Redesigning a nanobody against a nucleotidyl transferase domain

The surface we are covering mixes exposed hydrophobic side chains, open backbone and charged residues of both signs. It belongs to a polymerase nucleotidyl transferase domain-containing protein from Rhodospirillales, and our binder is a nanobody. Nothing here is measured in a lab: every structure and every outcome is computed.

The target: MHVDKVLPDELLKPLVSALAPKRVILFGSRARGDAHPDSDWDLLVILDDDAPPERLGWRARHEARKGFHRAVDIVACRESAFRARRDIAGTLPFAADSEGIVVYERE

The starting nanobody: QVQLQESGGGLVQAGGSLRLSCVASGRTFSRAQYVWFRQAPGKERKFVAAINNGNTLYAESVKGRFTISRDNAKNTVHLQMNSLKPEDTAVYYCHSRNYRTYEKYWGKGTQVTVSS

The two are predicted to dock like this:
């Protein structure tokens, strides 16, 4: 069940198609509730450890953001990299793990 | 194991209010995301509101009308529902996701019926 479809489908479909994520975590100002209308969407995309390297590249991120009409920051990392860094203050995985909201999760 | 128990549903007139509660028992309440979903008859379960560490997110259809909150001392998550409409009629489910164990739990649901 795709119970965590928090974002509209037009935003999620290109992202899911391009990146095949395990999870997508919204963090930053929008997750904290202090976002202005023009604030970036900060998304951390968690990939399977066996995802091909090109899914971590700029082209994959470019395709993933095609559904967004606003500024968006998409960062991808493998599950193992996420787990290795989520307790290290100052990293993106730490921010996502502590204040983020899971907005998509593969069943 | 974590068990989630919803309460506070019922029948209410359009324009009215209800307050749902979800009590978590078992493991610690910390490091978990809580989400309210709802499912109308014959439709798929849909996101309503989420909370993690004081941060909240709402479905567009409920923004400004619903408020999610969490009381860690009581291991309880609330959904305050104001200005209710007939389209809010659904079974409301509490969902928990632990950020470290990745365990996920569902409550049994509570019925909300909004009459016109």
């Amino acid at each position: 069940m795709h119970v965590d479809k928090v974002l509209p489908d037009e935003l999620l479909k290109p992202l899911v198609s391009a990146l095949a994520p395990k999870r997508v975590i919204l963090f930053g100002s929008r997750a904290r509730g202090d976002a202005h209308p023009d604030s970036d969407w900060d998304l951390l995309v968690i990939l399977d450890d066996d995802a091909p390297p090109e899914r971590l590249g700029w082209r994959a991120r470019h395709e993933a953001r095609k559904g967004f009409h606003r500024a968006v920051d998409i960062v991808a990392c493998r599950e193992s990299a996420f787990r290795a860094r989520r307790d290290i203050a100052g990293t993106l995985p730490f921010a996502a793990d502590s204040e983020g909201i899971v907005v998509y999760e593969r069943e | 194991q974590v068990q989630l128990q919803e309460s506070g549903g019922g029948l209410v007139q359009a324009g009215g209010s209800l307050r749902l509660s979800c009590v978590a028992s078992g493991r610690t309440f910390s490091r978990a995301q809580y989400v309210w979903f709802r499912q109308a008859p014959g439709k798929e379960r849909k996101f309503v509101a989420a909370i993690n560490n004081g941060n909240t997110l709402y479905a567009e259809s409920v923004k400004g009308r619903f408020t999610i909150s969490r009381d860690n001392a009581k291991n309880t998550v609330h959904l305050q529902m104001n200005s209710l409409k007939p389209e809010d009629t659904a079974v409301y489910y509490c969902h928990s996701r632990n950020y470290r164990t990745y365990e996920k739990y569902w409550g049994k649901g509570t019925q909300v019926t909004v009459s016109s």

Numbering runs sequentially along each chain, rather than by an antibody scheme. Each round alters the working design, the best so far. I spell out the binder's residues, and keep three-letter names for the target's.

1. We begin with alanine 59 to threonine in CDR2 and arginine 100 to isoleucine in CDR3. The alanine has no lasting contact; the arginine lies against target Arg86 and forms salt bridges with Asp87 and Asp97. What this pair produces is far weaker predicted binding, with no reliable pose. Losing the bridges may matter in this setting, but we cannot separate the replacements.

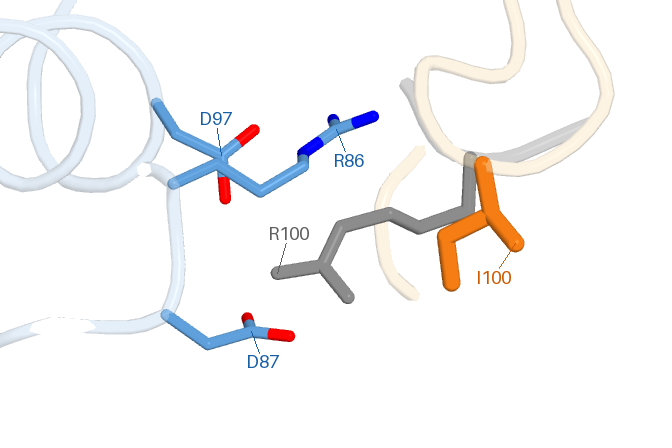
Arginine 100 to isoleucine near Arg86, Asp87 and Asp97, with the old side chain gray, the new one orange and the target's residues blue. Here and below, any dashes link polar atoms that lie close in one sampled model; the text goes by what most predictions agree on, which may be fewer bonds.

2. Next come leucine 57 to threonine, arginine 97 to alanine and arginine 100 to lysine. The leucine, in CDR2, rests on target Val6, Leu26 and Ile101; the CDR3 arginines pair with Glu105 and the aspartates, respectively. Once these are made, the binder is expected to grip far more loosely. It finds no settled position, perhaps because hydrophobic packing and a salt bridge go together.

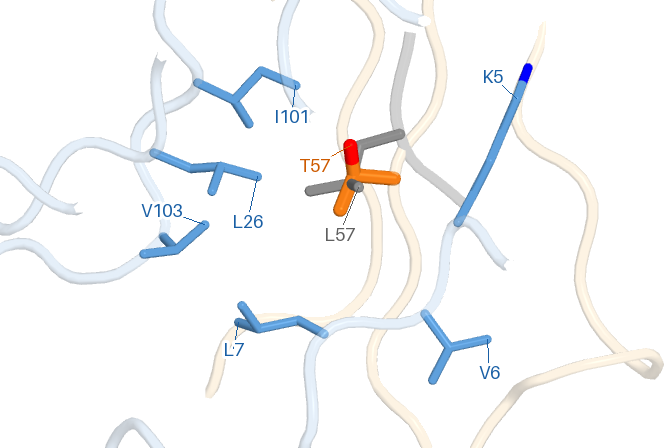
Leucine 57 to threonine beside target Val6, Leu26 and Ile101.

3. Consider glutamine 33 to alanine, asparagine 52 to phenylalanine and arginine 97 to lysine. The glutamine, in CDR1, hydrogen-bonds to the target backbone at Val102, the asparagine does so at Gly100, and the arginine pairs with Glu105. Predicted affinity is sharply lowered, and placement becomes uncertain. Neither alanine nor phenylalanine has a side chain that can make those backbone bonds, a plausible cause.

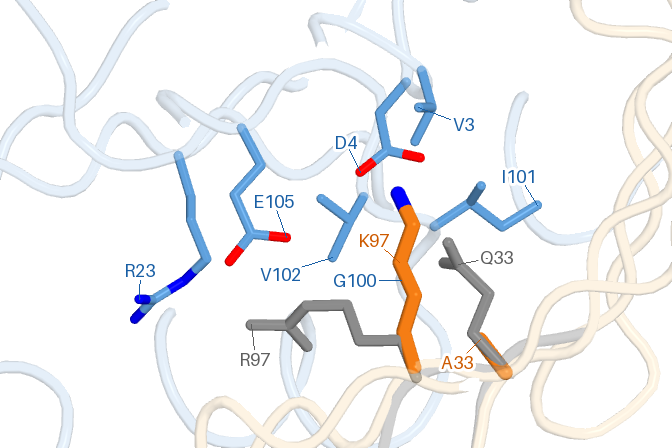
Arginine 97 to lysine and glutamine 33 to alanine, laid onto the earlier pose near target Val102 and Glu105.

4. Now take arginine 31 to histidine, leucine 57 to tyrosine and tyrosine 99 to asparagine. The arginine bridges to target Asp97, the leucine covers its hydrophobic patch, and the tyrosine bonds to the backbone of Gly100 and Val102. The result is much weaker modelled binding. With all three CDRs altered and no trustworthy pose, we cannot assign blame.

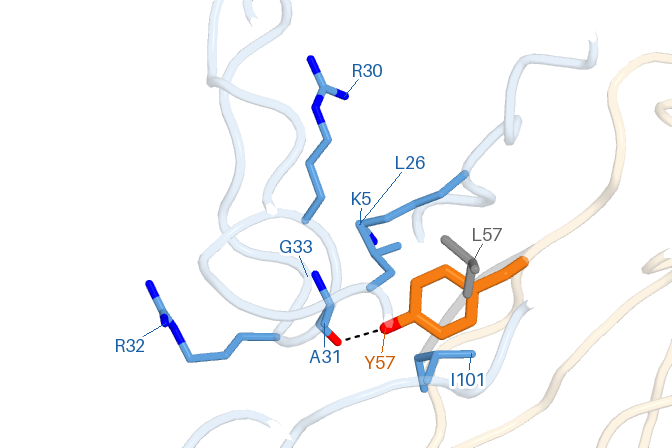
Leucine 57 to tyrosine near target Leu26, Ala31 and Ile101.

5. Within CDR2, we try asparagine 55 to tyrosine, threonine 56 to methionine and leucine 57 to glycine. The asparagine bonds to the target backbone at Glu99, the threonine grazes Ala31, and the leucine sits on Val6, Leu26 and Ile101. So changed, the binder should hold far more loosely, by prediction. No convincing complex forms; glycine may leave the patch bare and the loop floppy.

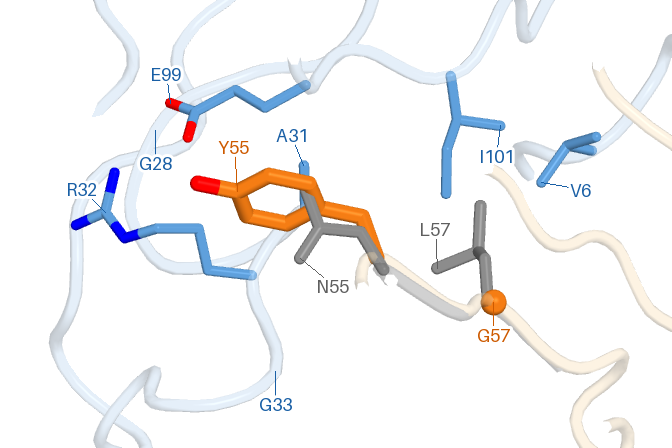
Asparagine 55 to tyrosine and leucine 57 to glycine, laid onto the earlier pose near target Ala31, Glu99 and Ile101.

6. Consider alanine 59 to threonine with tyrosine 99 to leucine. The alanine is free of the target, while the tyrosine packs on Asp97 and Val102 and bonds to nearby backbone. Predicted affinity is raised, and this becomes the working design. Threonine makes no lasting contact and leucine only brushes the surface, so their own contacts do not explain it. Elsewhere, arginine 97 gains a bridge to Asp4 and alanine 50 meets Ile101, which may help.

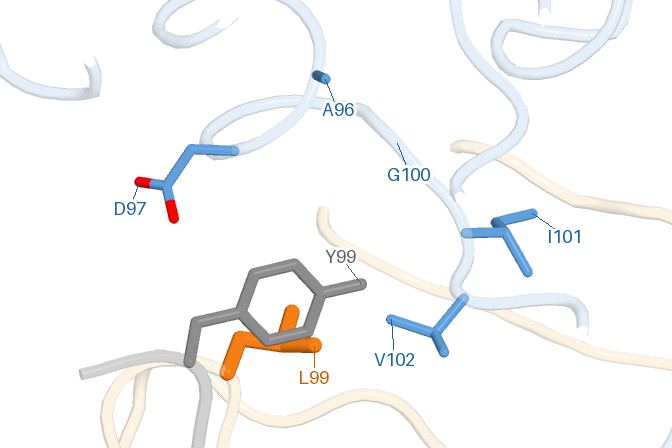
Tyrosine 99 to leucine near target Asp97, Gly100 and Val102.

7. On that background come asparagine 52 to arginine, arginine 100 to isoleucine and tyrosine 102 to leucine. The old residues bond to target Gly100, bridge to Asp87 and Asp97, and lean on Arg23, respectively. What they produce is far weaker computed binding. Without a dependable pose, the contacts offer no explanation.

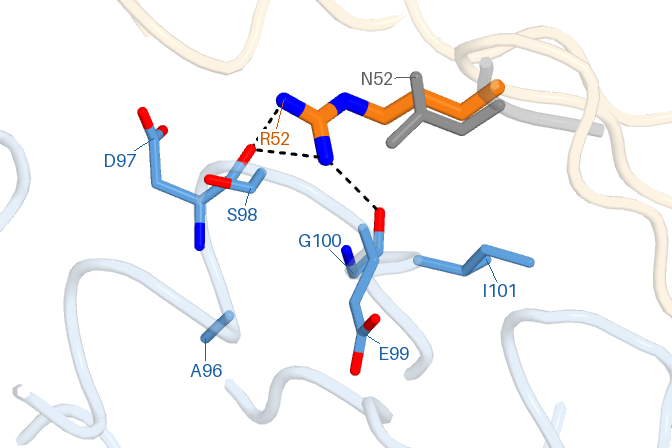
Asparagine 52 to arginine beside target Asp97, Glu99 and Gly100.

8. Next are asparagine 52 to phenylalanine, threonine 56 to isoleucine and arginine 97 to tyrosine. The first two bond to the target backbone at Gly100 and Ala31; the arginine bridges to Asp4 and Glu105. Once these are made, the predicted grip loosens. Phenylalanine packs on Glu99, isoleucine hardly reaches the target, and tyrosine hydrogen-bonds to Arg23 and Glu105. The new contacts apparently cannot repay the lost backbone bonds and charge pairing.

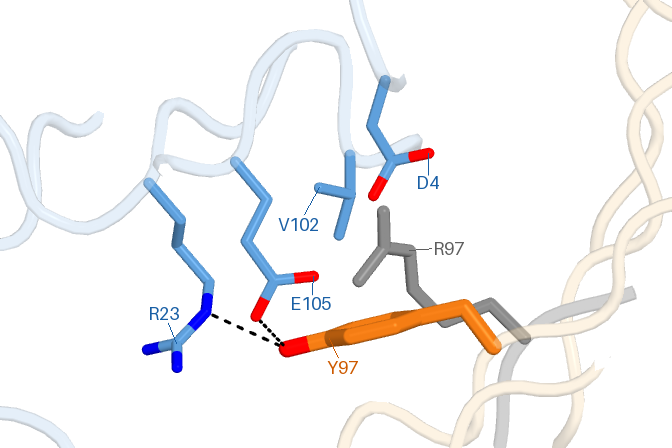
Arginine 97 to tyrosine among target Asp4, Arg23, Val102 and Glu105.

9. Consider arginine 97 to alanine and tyrosine 102 to phenylalanine, giving up the same bridges and altering the ring on target Arg23. Modelled affinity is greatly lowered. Phenylalanine packs more widely, reaching Ile46, Glu79 and Phe82, while alanine scarcely touches Glu105. I suspect the missing bridges, though the tyrosine's hydroxyl goes too.

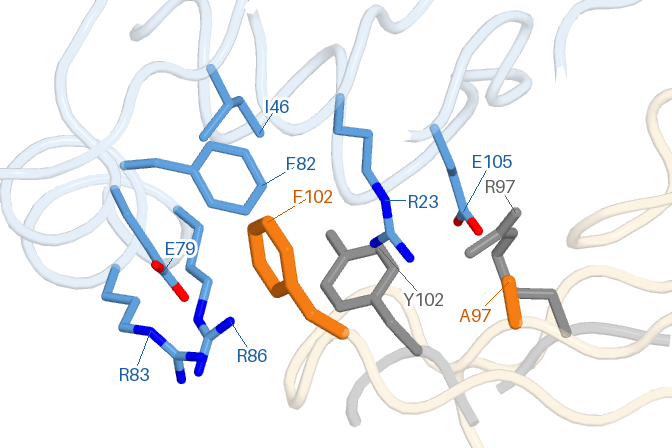
Tyrosine 102 to phenylalanine and arginine 97 to alanine near target Arg23, Phe82 and Glu105.

10. We turn to arginine 31 to lysine, threonine 56 to arginine and leucine 99 to isoleucine. The arginine holds target Asp97 by both side chain and backbone, the threonine bonds to Ala31, and the leucine skims Val102. These produce weaker predicted binding. Lysine keeps the salt bridge, and isoleucine packs on Ile25 and Gly100, but the backbone bonds to Asp97 and Ala31 disappear, which may be the cost.

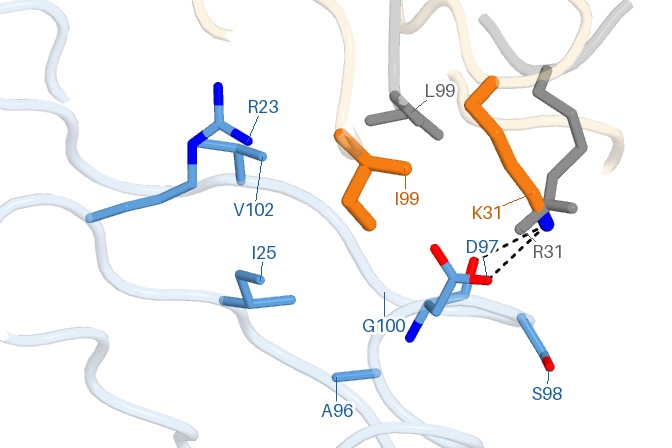
Leucine 99 to isoleucine and arginine 31 to lysine near target Ile25, Asp97 and Gly100.

11. Now come leucine 57 to phenylalanine, leucine 99 to aspartate and lysine 104 to arginine. The first packs on target Leu26; the others lightly touch Asp97 and Glu105, respectively, among other neighbours. With these made, the binder is expected to hold far more loosely, and its pose is unresolved. An aspartate near Asp97 could be repelled, and a rigid ring may fit the patch poorly.

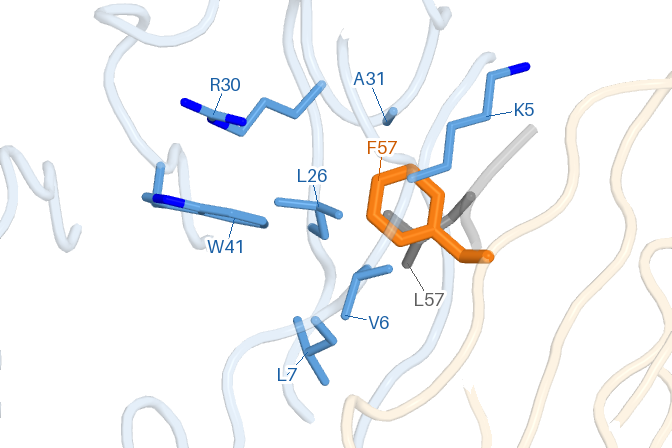
Leucine 57 to phenylalanine near target Val6, Leu7 and Leu26.

12. Consider asparagine 52 to arginine and arginine 100 to isoleucine, replacing the bond to target Gly100 and the bridges to Asp87 and Asp97. Predicted affinity is lowered. The new arginine bonds to the backbone of Asp97 and Gly100, but isoleucine has little contact, and asparagines 53 and 55 lose their backbone bonds. Still, this fares better than round seven, which differs only at position 102, so tyrosine there seems preferable to leucine.

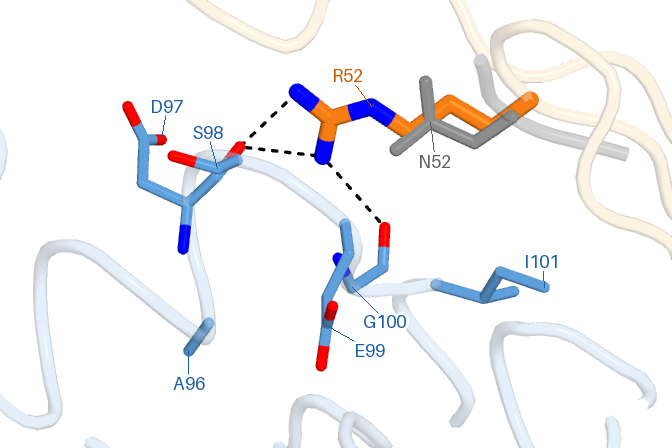
Asparagine 52 to arginine against target Asp97, Ser98, Glu99 and Gly100.

13. Next we have asparagine 52 to aspartate and asparagine 53 to lysine. These amides bond to the target backbone at Gly100 and Ser98. What the pair produces is much weaker computed binding, with no clear placement. Aspartate cannot donate a hydrogen bond, and may be unwelcome beside Glu99.

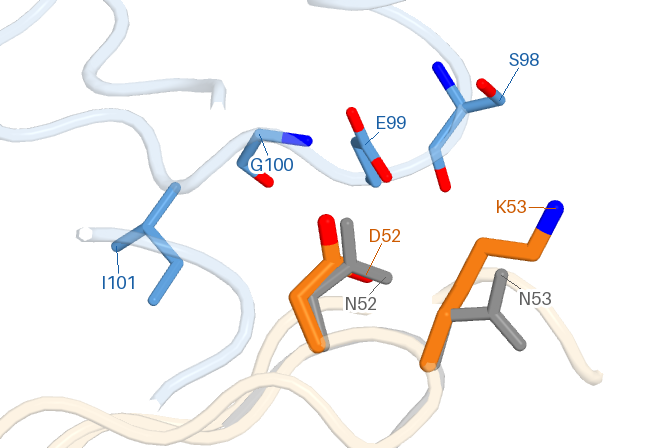
Asparagine 52 to aspartate and asparagine 53 to lysine, laid onto the earlier pose near target Ser98, Glu99 and Gly100.

14. Take arginine 31 to asparagine, asparagine 52 to arginine and arginine 100 to isoleucine. Both old arginines bridge to target Asp97, and the old asparagine bonds to Gly100. Once these are made, the predicted grip is far tighter, and all three enter the working design. The pose shifts: arginine 52 bonds to the backbone of Asp97, Ser98 and Gly100, isoleucine's backbone bonds to Arg86, and framework phenylalanine 37 settles on Val103 and Tyr104. Only position 31 differs from round twelve, so it makes the difference in this combination, although its asparagine has no lasting contact. Perhaps releasing Asp97 lets the binder reseat.

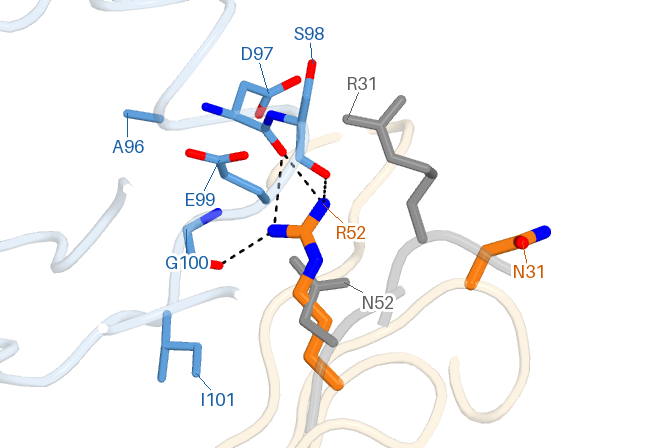
Asparagine 52 to arginine and arginine 31 to asparagine near target Asp97, Ser98, Glu99 and Gly100.

15. Consider valine 35 to threonine, threonine 56 to methionine and threonine 59 to asparagine. The first two graze target Val102 and Lys5, and threonine 59 now hydrogen-bonds to Asp9. Modelled affinity is sharply lowered. None of the newcomers makes firm contact, and the pose moves, taking phenylalanine 37 off Val103 and Tyr104. The Asp9 bond may help hold the previous seating.

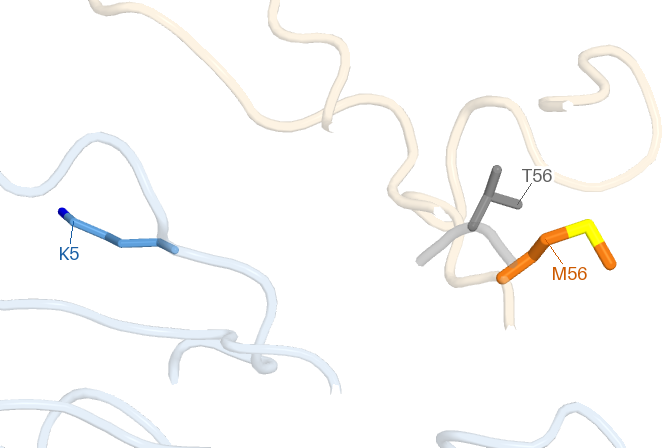
Threonine 56 to methionine near target Lys5.

16. Here we try arginine 52 to lysine and leucine 57 to aspartate. The arginine bonds along the target backbone, and the leucine nestles among Lys5, Val6, Leu7, Leu26 and Ile101. They produce far weaker predicted binding and no credible pose. Lysine lacks arginine's broad hydrogen-bonding head, and burying aspartate in a hydrophobic patch is costly; either could be responsible.

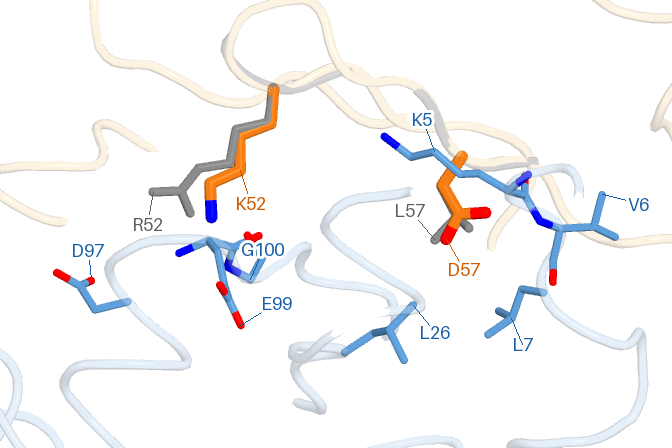
Leucine 57 to aspartate and arginine 52 to lysine, laid onto the earlier pose near target Leu7, Leu26, Asp97 and Gly100.

The best design overall comes from round fourteen, with a confidently modelled interface and far better predicted binding than the start. It carries asparagine 31, arginine 52, threonine 59, leucine 99 and isoleucine 100.

Its sequence: QVQLQESGGGLVQAGGSLRLSCVASGRTFSNAQYVWFRQAPGKERKFVAAIRNGNTLYTESVKGRFTISRDNAKNTVHLQMNSLKPEDTAVYYCHSRNLITYEKYWGKGTQVTVSS

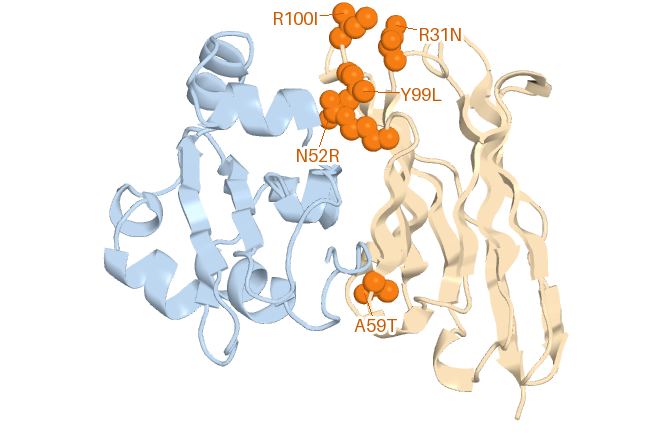
The whole final complex, with the target pale blue, the binder pale orange and the side chains that differ from the start as orange spheres.

So what does this target want? The predictions favor hydrogen bonds to its exposed backbone from Asp97 to Val102, supplied by arginine 52 and glutamine 33, with the arginine paying off alongside asparagine 31 and isoleucine 100. They favor leucine 57 on the patch around Val6, Leu7 and Leu26, and framework phenylalanines 37 and 47 against Val103. Binder residues 58 to 61 run along the target from Lys5 to Asp9, with threonine 59 bonding to Asp9. In CDR3, arginine 97 and lysine 104 answer Glu105, and tyrosine 102 lies against Arg23, Phe82 and Arg86.

The predictions discourage aspartate near the acidic or hydrophobic patches, and every variant replacing leucine 57 or arginine 97 fares worse, though always with other replacements present. Nor do they favor keeping every salt bridge: the best modelled binder gives up those to Asp87 and Asp97.